Client: The target is a DUF4360 domain-containing protein from Actinomadura.

Target sequence: MKFLDRRERVHKGMLVLGAVVAGLTAAATPAGAGSRPAHGPVGVTIVIAAANGSGCPPGTVRTQLDPDRDGFKVVYSQHRAQVGGSSSPADSRKNCQILLKVRVPDGYSYAISQVRSHGYAQLQDGANALHKGAFYFQGVLDGTRITHELKGAFRGNWRFTDTLPVLDWTRCGEEPDLILYTELRVDKGTSDPAKVSFISMDSTDQDAGTTYRLAWRTCP

Starting minibinder: MNEIDISVYEDDIWVFLKGKGITIDDVLEVAKDLPKEYREKIKKELEEQYEGGLEDGFQFVIIDL

Computed backbone of the complex, before any changes:
């Protein structure tokens, strides 16, 4: 690949199909890998440096670090897609991009090991909804993709749990920005166009939002 | 300093932007060697999500192929 001076990159011919494949990294323990603590070290902080998207207008997203620093939650107050009735075309797709600054005490690296997505949906018979998630570390070409479909008829809370079989660890001594992406879509399909179908992550349900589990290791 | 990263995958295109004063034309110039179909998808997506132009700071967009 050929990169331009302005830190401009174009990657051609790269094939990444984001199937999460169970099984298979015959991971030899890397030389120099440290221990795997059950909990994150004291001193971890997570701050939203920027958030953009139709699903996270300014002031509508926050984070909550777990007490044991083994995960964090992103809470949305306006992340909802809908179709039908008097919905506009723009209502059918909402997204949110979040730039996180994750401060990590010296001697630790982390990876995201699991993503849980929770929300509420009301889908008419024949309608479909899509949840797409992704995350990636700034300066790293590979990212993780998560896609789930929810078919009507459906009314209730929805949940998806994605346990990642291969962990992308931060490099020791580096604190890359963490980029989180979420997207919600609804397609009316064969449903009655006069009726509203929606999917949201902004429910008043205490569990609504996205939860990221963190795996930790010590650096050599 | 401005960063414009475009990565093309089998089923989507990832666009990461960071900096000030980045325009959609700047993104399309970085994409100039991509197939015309891909450049059109990038243009359409950015115009739809960012009416009135891109904001300063950070943008990350996933574009389905």
């Amino acid at each position: 690949m050929k990169f331009l001076d302005r830190r401009e990159r174009v990657h051609k011919g790269m094939l990444v199909l984001g199937a999460v494949v169970a099984g298979l990294t015959a991971a030899a323990t890397p030389a120099g890998a440290g221990s795997r603590p059950a909990h994150g070290p004291v001193g971890v902080t997570i701050v939203i440096a920027a958030a953009n998207g139709s699903g996270c207008p300014p002031g509508t997203v926050r984070t909550q670090l777990d007490p044991d620093r083994d995960g964090f939650k992103v809470v949305y107050s306006q992340h909802r897609a809908q179709v039908g009735g008097s919905s506009s075309p723009a209502d059918s797709r909402k997204n949110c991009q979040i730039l996180l600054k994750v401060r990590v005490p010296d001697g630790y690296s982390y990876a995201i090991s699991q993503v849980r997505s929770h929300g509420y949906a009301q889908l008419q018979d024949g309608a479909n909804a899509l949840h797409k998630g992704a995350f990636y570390f700034q300066g790293v070409l590979d990212g993780t993709r998560i896609t789930h479909e929810l078919k009507g008829a459906f009314r209730g809370n929805w949940r998806f749990t994605d346990t990642l079989p291969v962990l992308d660890w931060t490099r020791c001594g580096e604190e890359p920005d963490l980029i989180l992406y979420t997207e919600l879509r609804v397609d009316k399909g064969t449903s009655d166009p006069a009726k509203v179908s929606f999917i949201s992550m902004d429910s008043t349900d205490q569990d609504a939002g996205t939860t990221y589990r963190l795996a930790w290791r010590t650096c050599p | 300093m401005n960063e414009i990263d475009i990565s093309v995958y089998e089923d989507d295109i990832w666009v990461f932007l960071k900096g000030k004063g980045i325009t959609i034309d700047d993104v399309l110039e970085v994409a100039k060697d991509l197939p015309k179909e891909y450049r059109e998808k990038i243009k359409k997506e950015l115009e739809e999500q960012y009416e009135g132009g891109l904001e300063d700071g950070f943008q990350f967009v996933i574009i389905d192929l």

Consultant: Every structure and binding outcome here is a computed prediction, not a measurement.

Client: For the first step, what is the expected effect of Phe58Leu on binding?

Consultant: It is expected to diminish binding. Phe58, in the binder's third strand, lies against target Ala50, Gln97, Ile98, Leu99 and Ile179, and its backbone hydrogen-bonds to target Asn52. With leucine, no reliable bound arrangement emerges. The smaller side chain probably covers this largely hydrophobic patch less well. Phenylalanine stays.

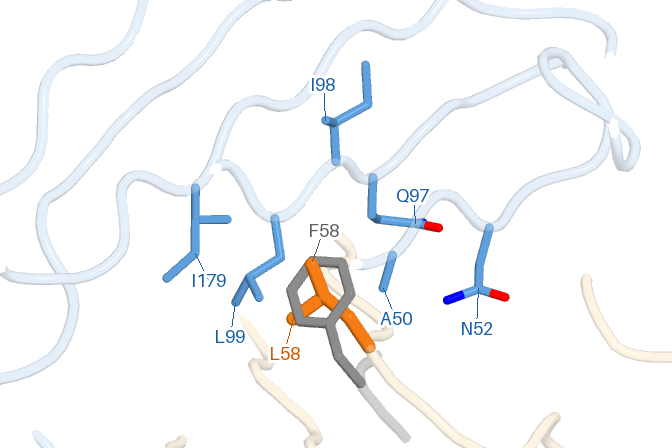
Phe58Leu, with the old side chain in gray, the new one in orange, and target Ala50, Asn52, Gln97, Ile98, Leu99 and Ile179 in blue. These views use one predicted model apiece and draw its polar contacts as dashes; the text follows the consensus of the predictions, so the two can differ.

Client: Is the Val30Ile variant a stronger binder?

Consultant: No, it is predicted to bind about as well. Either side chain, projecting from the binder's first helix, rests against target Glu8. The binder shifts, but the extra carbon brings no apparent benefit, so the mutation is not kept.

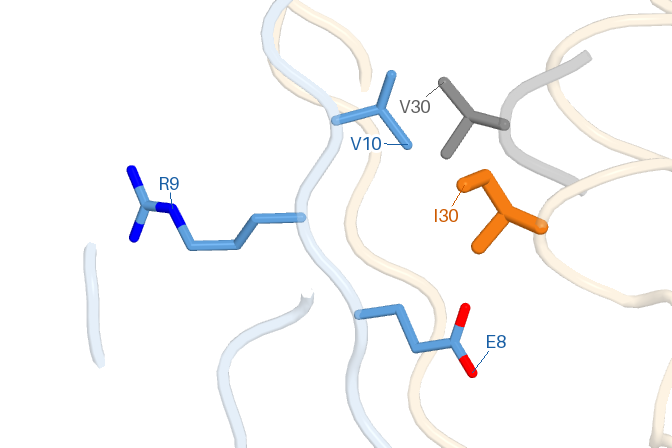
Val30Ile beside target Glu8, Arg9 and Val10.

Client: Is Tyr9Asn a favourable change?

Consultant: It is predicted to be neutral. Tyr9, in a binder loop, hydrogen-bonds to the backbone of target Leu141. Asparagine sits against target Arg145 instead, and the binder moves, bringing its Val30 onto target Val10. The new contacts may offset the lost bond. The starting sequence remains the best design so far.

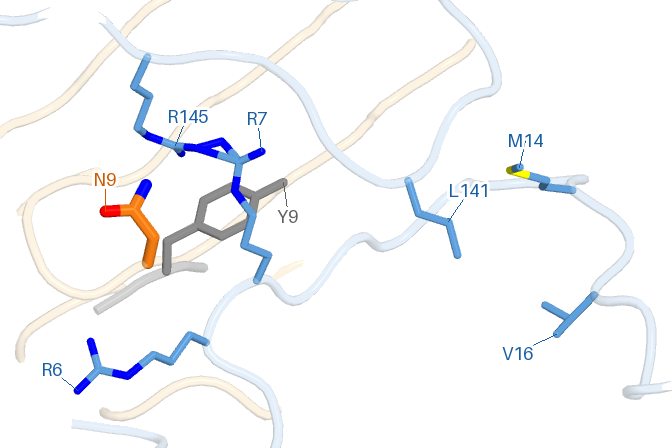
Tyr9Asn among target residues including Leu141 and Arg145.

Client: What should Glu10Leu do to binding?

Consultant: It is expected to weaken it. The binder's loop residue Glu10 has no consistent target partner, yet the leucine variant cannot be placed on the target with confidence. The contacts don't explain this, and glutamate stays.

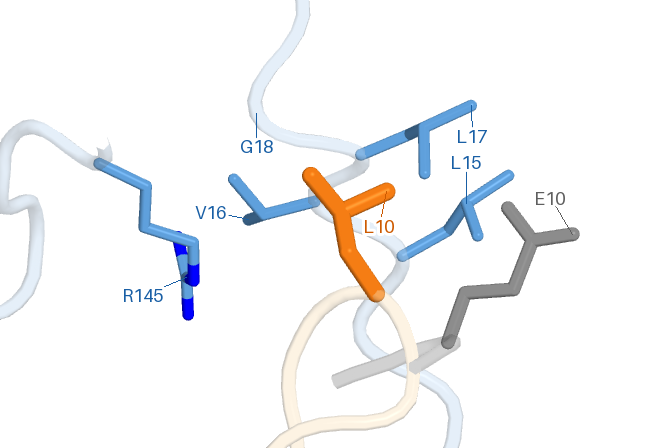
Glu10Leu in superimposed designs, with target Leu15, Val16, Leu17, Gly18 and Arg145.

Client: Does Asp56Thr make a stronger binder?

Consultant: Yes, it is predicted to be much stronger. Asp56, in the binder's second helix, makes no lasting contact, whereas threonine hydrogen-bonds to target Asn52. A small, neutral side chain with a hydroxyl plausibly suits that amide better than a charged group that prefers water. Binder Phe60 loses its packing against target Gln97, but this variant becomes the best design so far.

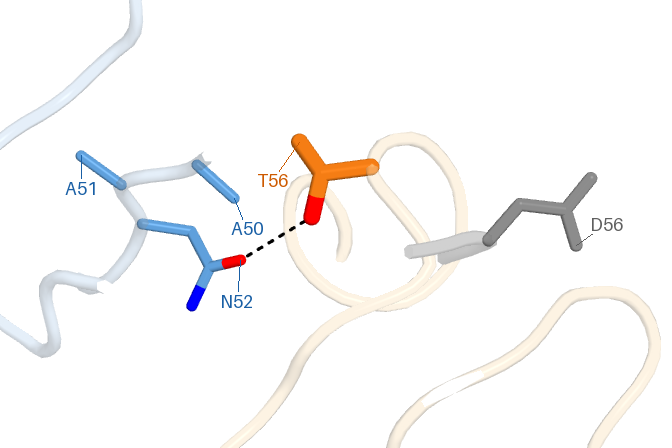
Asp56Thr in superimposed designs, with target Ala50, Ala51 and Asn52.

Client: With Thr56 in place, is Phe60Tyr favourable?

Consultant: No, it is predicted to be strongly unfavourable. Phe60, in the binder's third strand, nestles among target Tyr136, Ile179 and Tyr181, with a backbone hydrogen bond to target Gln97. Tyrosine adds only a hydroxyl, yet leaves no convincing model of the complex. There may be neither room nor a good partner for a polar tip here. The mutation is dropped.

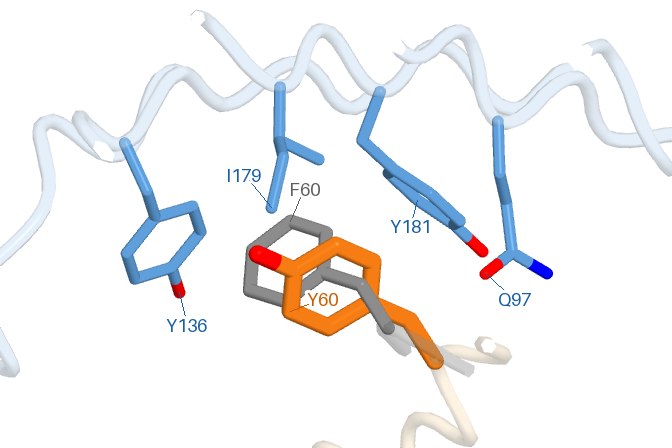
Phe60Tyr with target Gln97, Tyr136, Ile179 and Tyr181.

Client: What effect is expected from Asp64Glu?

Consultant: Binding is expected to diminish. At this end of the binder's third strand, either acid forms salt bridges with target Lys132 and Arg185. Elsewhere, binder Gln49 loses its hydrogen bond to target Asn95, though that need not be the cause. The longer, more flexible glutamate may hold the same partners at greater cost. Aspartate stays.

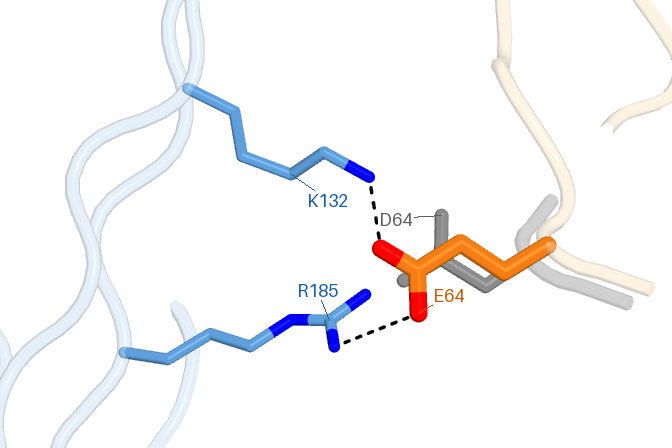
Asp64Glu with target Lys132 and Arg185.

Client: Does the Gln59Leu variant bind more strongly?

Consultant: Yes, its predicted binding is stronger. Both residues, in the binder's third strand, only graze target Asn52 and Gln97, so direct contacts don't account for the gain. The bond from binder Gln49 to target Asn95 disappears here too, which makes it a poor explanation for the previous step. Leu59 joins Thr56 in the best design so far.

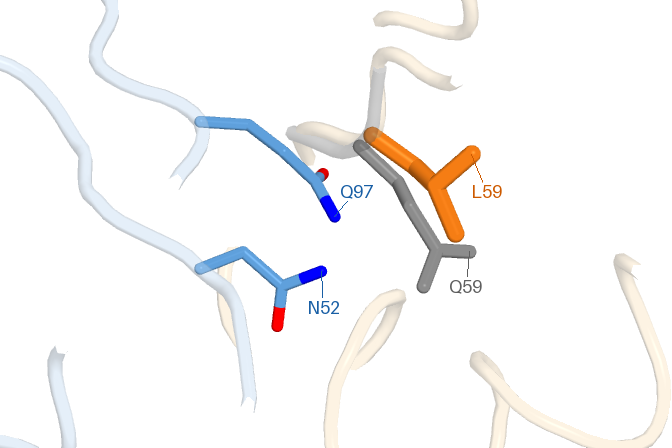
Gln59Leu near target Asn52 and Gln97.

Client: Would Glu3Trp be a favourable mutation?

Consultant: It is predicted to be neither favourable nor harmful. Glu3, in the binder's first strand, lies along target Arg7, forms a salt bridge with it and hydrogen-bonds to target Gln138. Tryptophan keeps only the packing, and binder Tyr9 loses contact with target Asp142. A broad aromatic ring against arginine may make up for the missing polar bonds. Glu3 is retained.

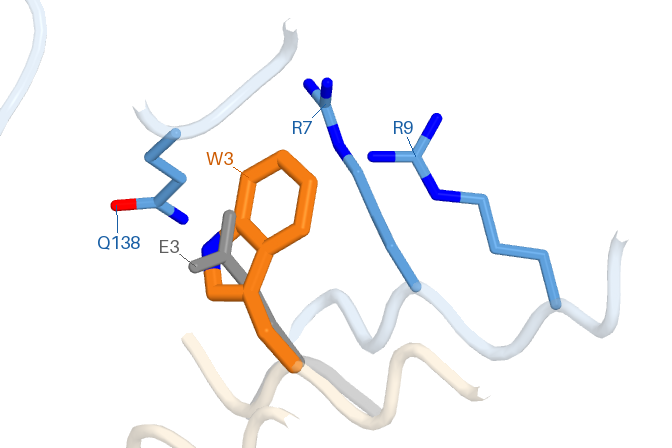
Glu3Trp with target Arg7, Arg9 and Gln138.

Client: How is Val8Asn expected to affect binding?

Consultant: It is expected to reduce binding sharply. Val8, in the binder's first strand, pairs backbone to backbone with target His11, while asparagine finds no stable contact. The binder shifts: its Met1 leaves target Asp5, its Glu3 loses the salt bridge to target Arg7, and its Ile6 loses the backbone bond to target Arg9. Valine favours strand geometry much more than asparagine does, so the mutation may loosen this whole edge. Valine stays.

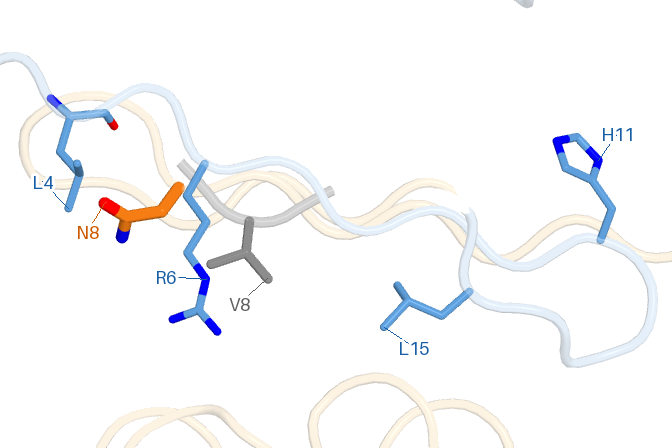
Val8Asn with target Leu4, Arg6, His11 and Leu15.

Client: Is the Phe58Trp variant a stronger binder?

Consultant: No, it is predicted to be far weaker. Like phenylalanine, tryptophan contacts target Ala50, Gln97, Ile98 and Leu99. It adds packing and a backbone hydrogen bond with target Asn52 but gives up target Ile179, and binder Met1 comes off target Asp5. Since the smaller leucine also does worse, the patch seems to select for phenylalanine's size and shape. Phe58 stays.

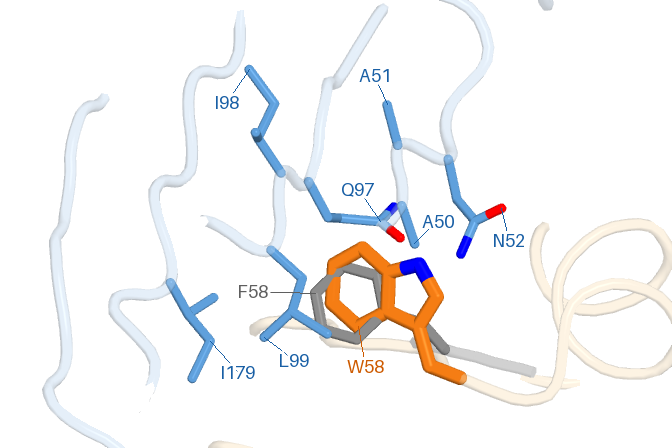
Phe58Trp among target residues including Ala50, Asn52, Gln97, Ile98, Leu99 and Ile179.

Client: Does Ile6Glu favour binding?

Consultant: No, the prediction is very unfavourable. Ile6, in the binder's first strand, makes main-chain hydrogen bonds with the backbone of target Arg9 and His11. The glutamate variant has no dependable placement. Glutamate has the same backbone groups, so the likelier problem is putting a charge where a hydrophobic, strand-favouring side chain supports the structure. It is not carried forward.

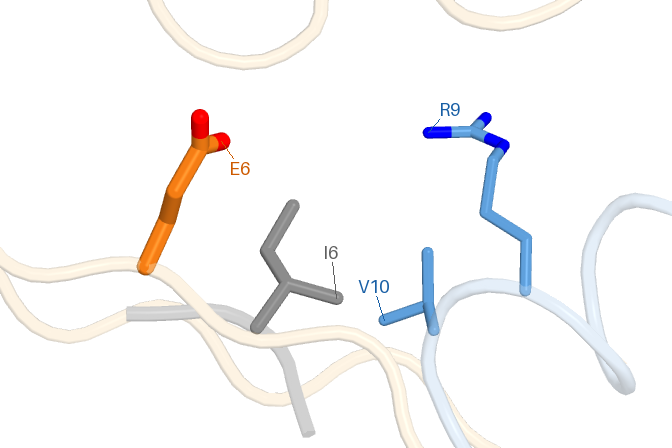
Ile6Glu beside target Arg9 and Val10.

Client: What is the expected effect of Gly53Tyr?

Consultant: It is expected to enhance binding. Gly53, in the binder's second helix, hydrogen-bonds through its backbone to target Asn52, whereas tyrosine merely brushes that residue. The contacts offer no explanation, though replacing a flexible glycine might steady the helix. Tyr53 joins Thr56 and Leu59 in the best design so far.

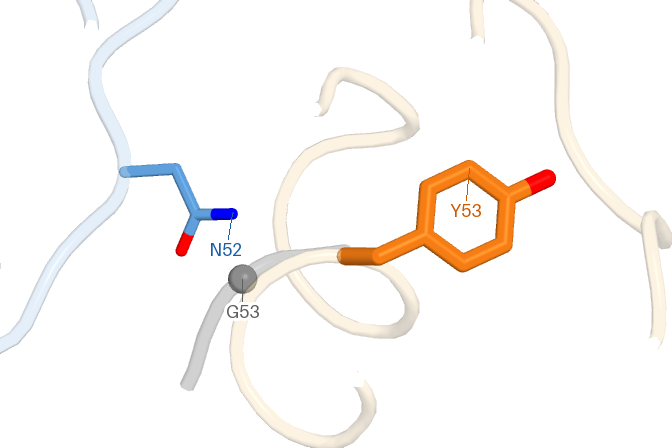
Gly53Tyr near target Asn52.

Client: Does Val30Glu give a stronger binder?

Consultant: No, modelled binding is about the same. In this design, binder Val30 rests on target Arg7. Glutamate lies against target Glu8 and Val10, bringing like charges close together, and its packing may balance the repulsion. With isoleucine also neutral earlier, this helix position looks tolerant. Valine is retained.

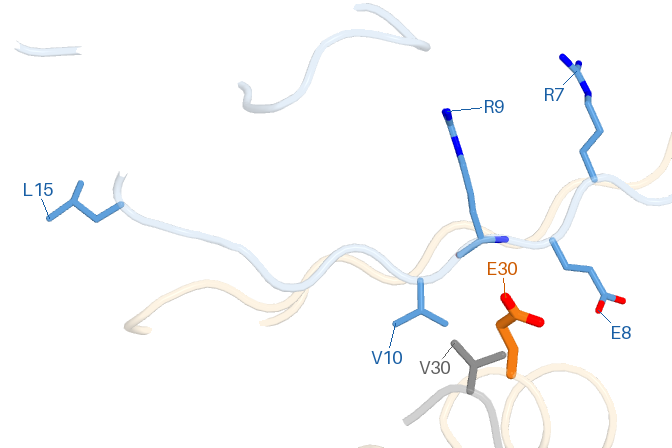
Val30Glu with target Arg7, Glu8, Arg9, Val10 and Leu15.

Client: Is Phe60Arg a favourable change?

Consultant: No, it is predicted to be highly unfavourable. Arginine keeps the backbone bond to target Gln97 and the packing against target Tyr136 and Ile179. It even hydrogen-bonds to Tyr136, but loses contact with target Tyr181. Together with the tyrosine result, this suggests that the site prefers a wholly nonpolar ring. Phenylalanine stays.

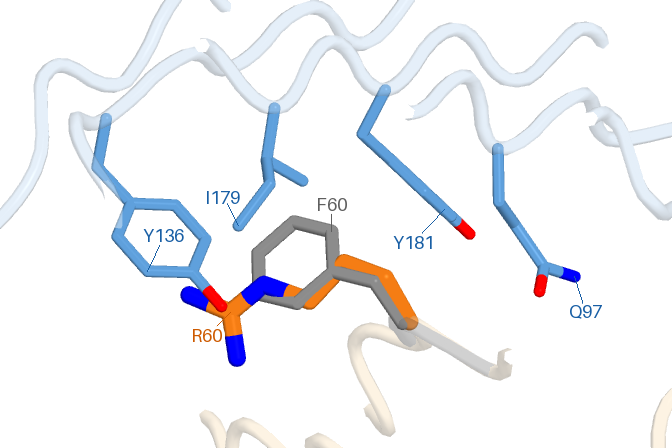
Phe60Arg with target Gln97, Tyr136, Ile179 and Tyr181.

Client: Which design ranks best overall?

Consultant: The Gly53Tyr/Asp56Thr/Gln59Leu variant. Its predicted binding is far better than the starting design's, and its interface is modelled with confidence.

Its sequence: MNEIDISVYEDDIWVFLKGKGITIDDVLEVAKDLPKEYREKIKKELEEQYEGYLETGFLFVIIDL

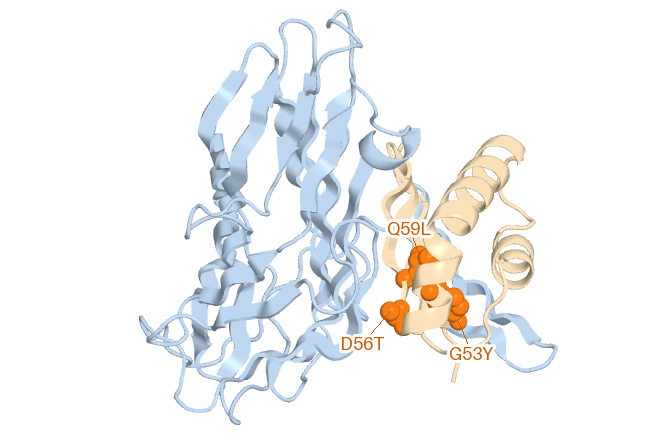
The whole final complex, with the target in pale blue, the binder in pale orange, and the Gly53Tyr/Asp56Thr/Gln59Leu side chains as orange spheres.

Client: What does this target want from a binder?

Consultant: The predictions favour phenylalanine at binder positions 58 and 60, the first against target Ala50, Gln97, Ile98 and Leu99, the second against target Tyr136, Ile179 and Tyr181. Nearby, they favour a small, neutral hydrogen-bonding threonine at 56, along with tyrosine at 53 and leucine at 59, whose benefits may be indirect.

Around that centre, the model pairs opposite charges. Binder Asp64 meets target Lys132 and Arg185, where the shorter acid is preferred. Binder Asp12 pairs with target Arg145, binder Lys18 with target Asp177, and binder Glu45 and Glu48 with target Arg93, while binder Trp14 and Phe16 add aromatic packing. Of these, only position 64 is tested by a mutation.

Binder positions 3, 9 and 30 tolerate the replacements tried. The predictions disfavour shrinking or enlarging Phe58, adding polarity or charge at 60, putting leucine in place of Glu10, and exchanging the strand-favouring Ile6 or Val8 for a charged or polar residue.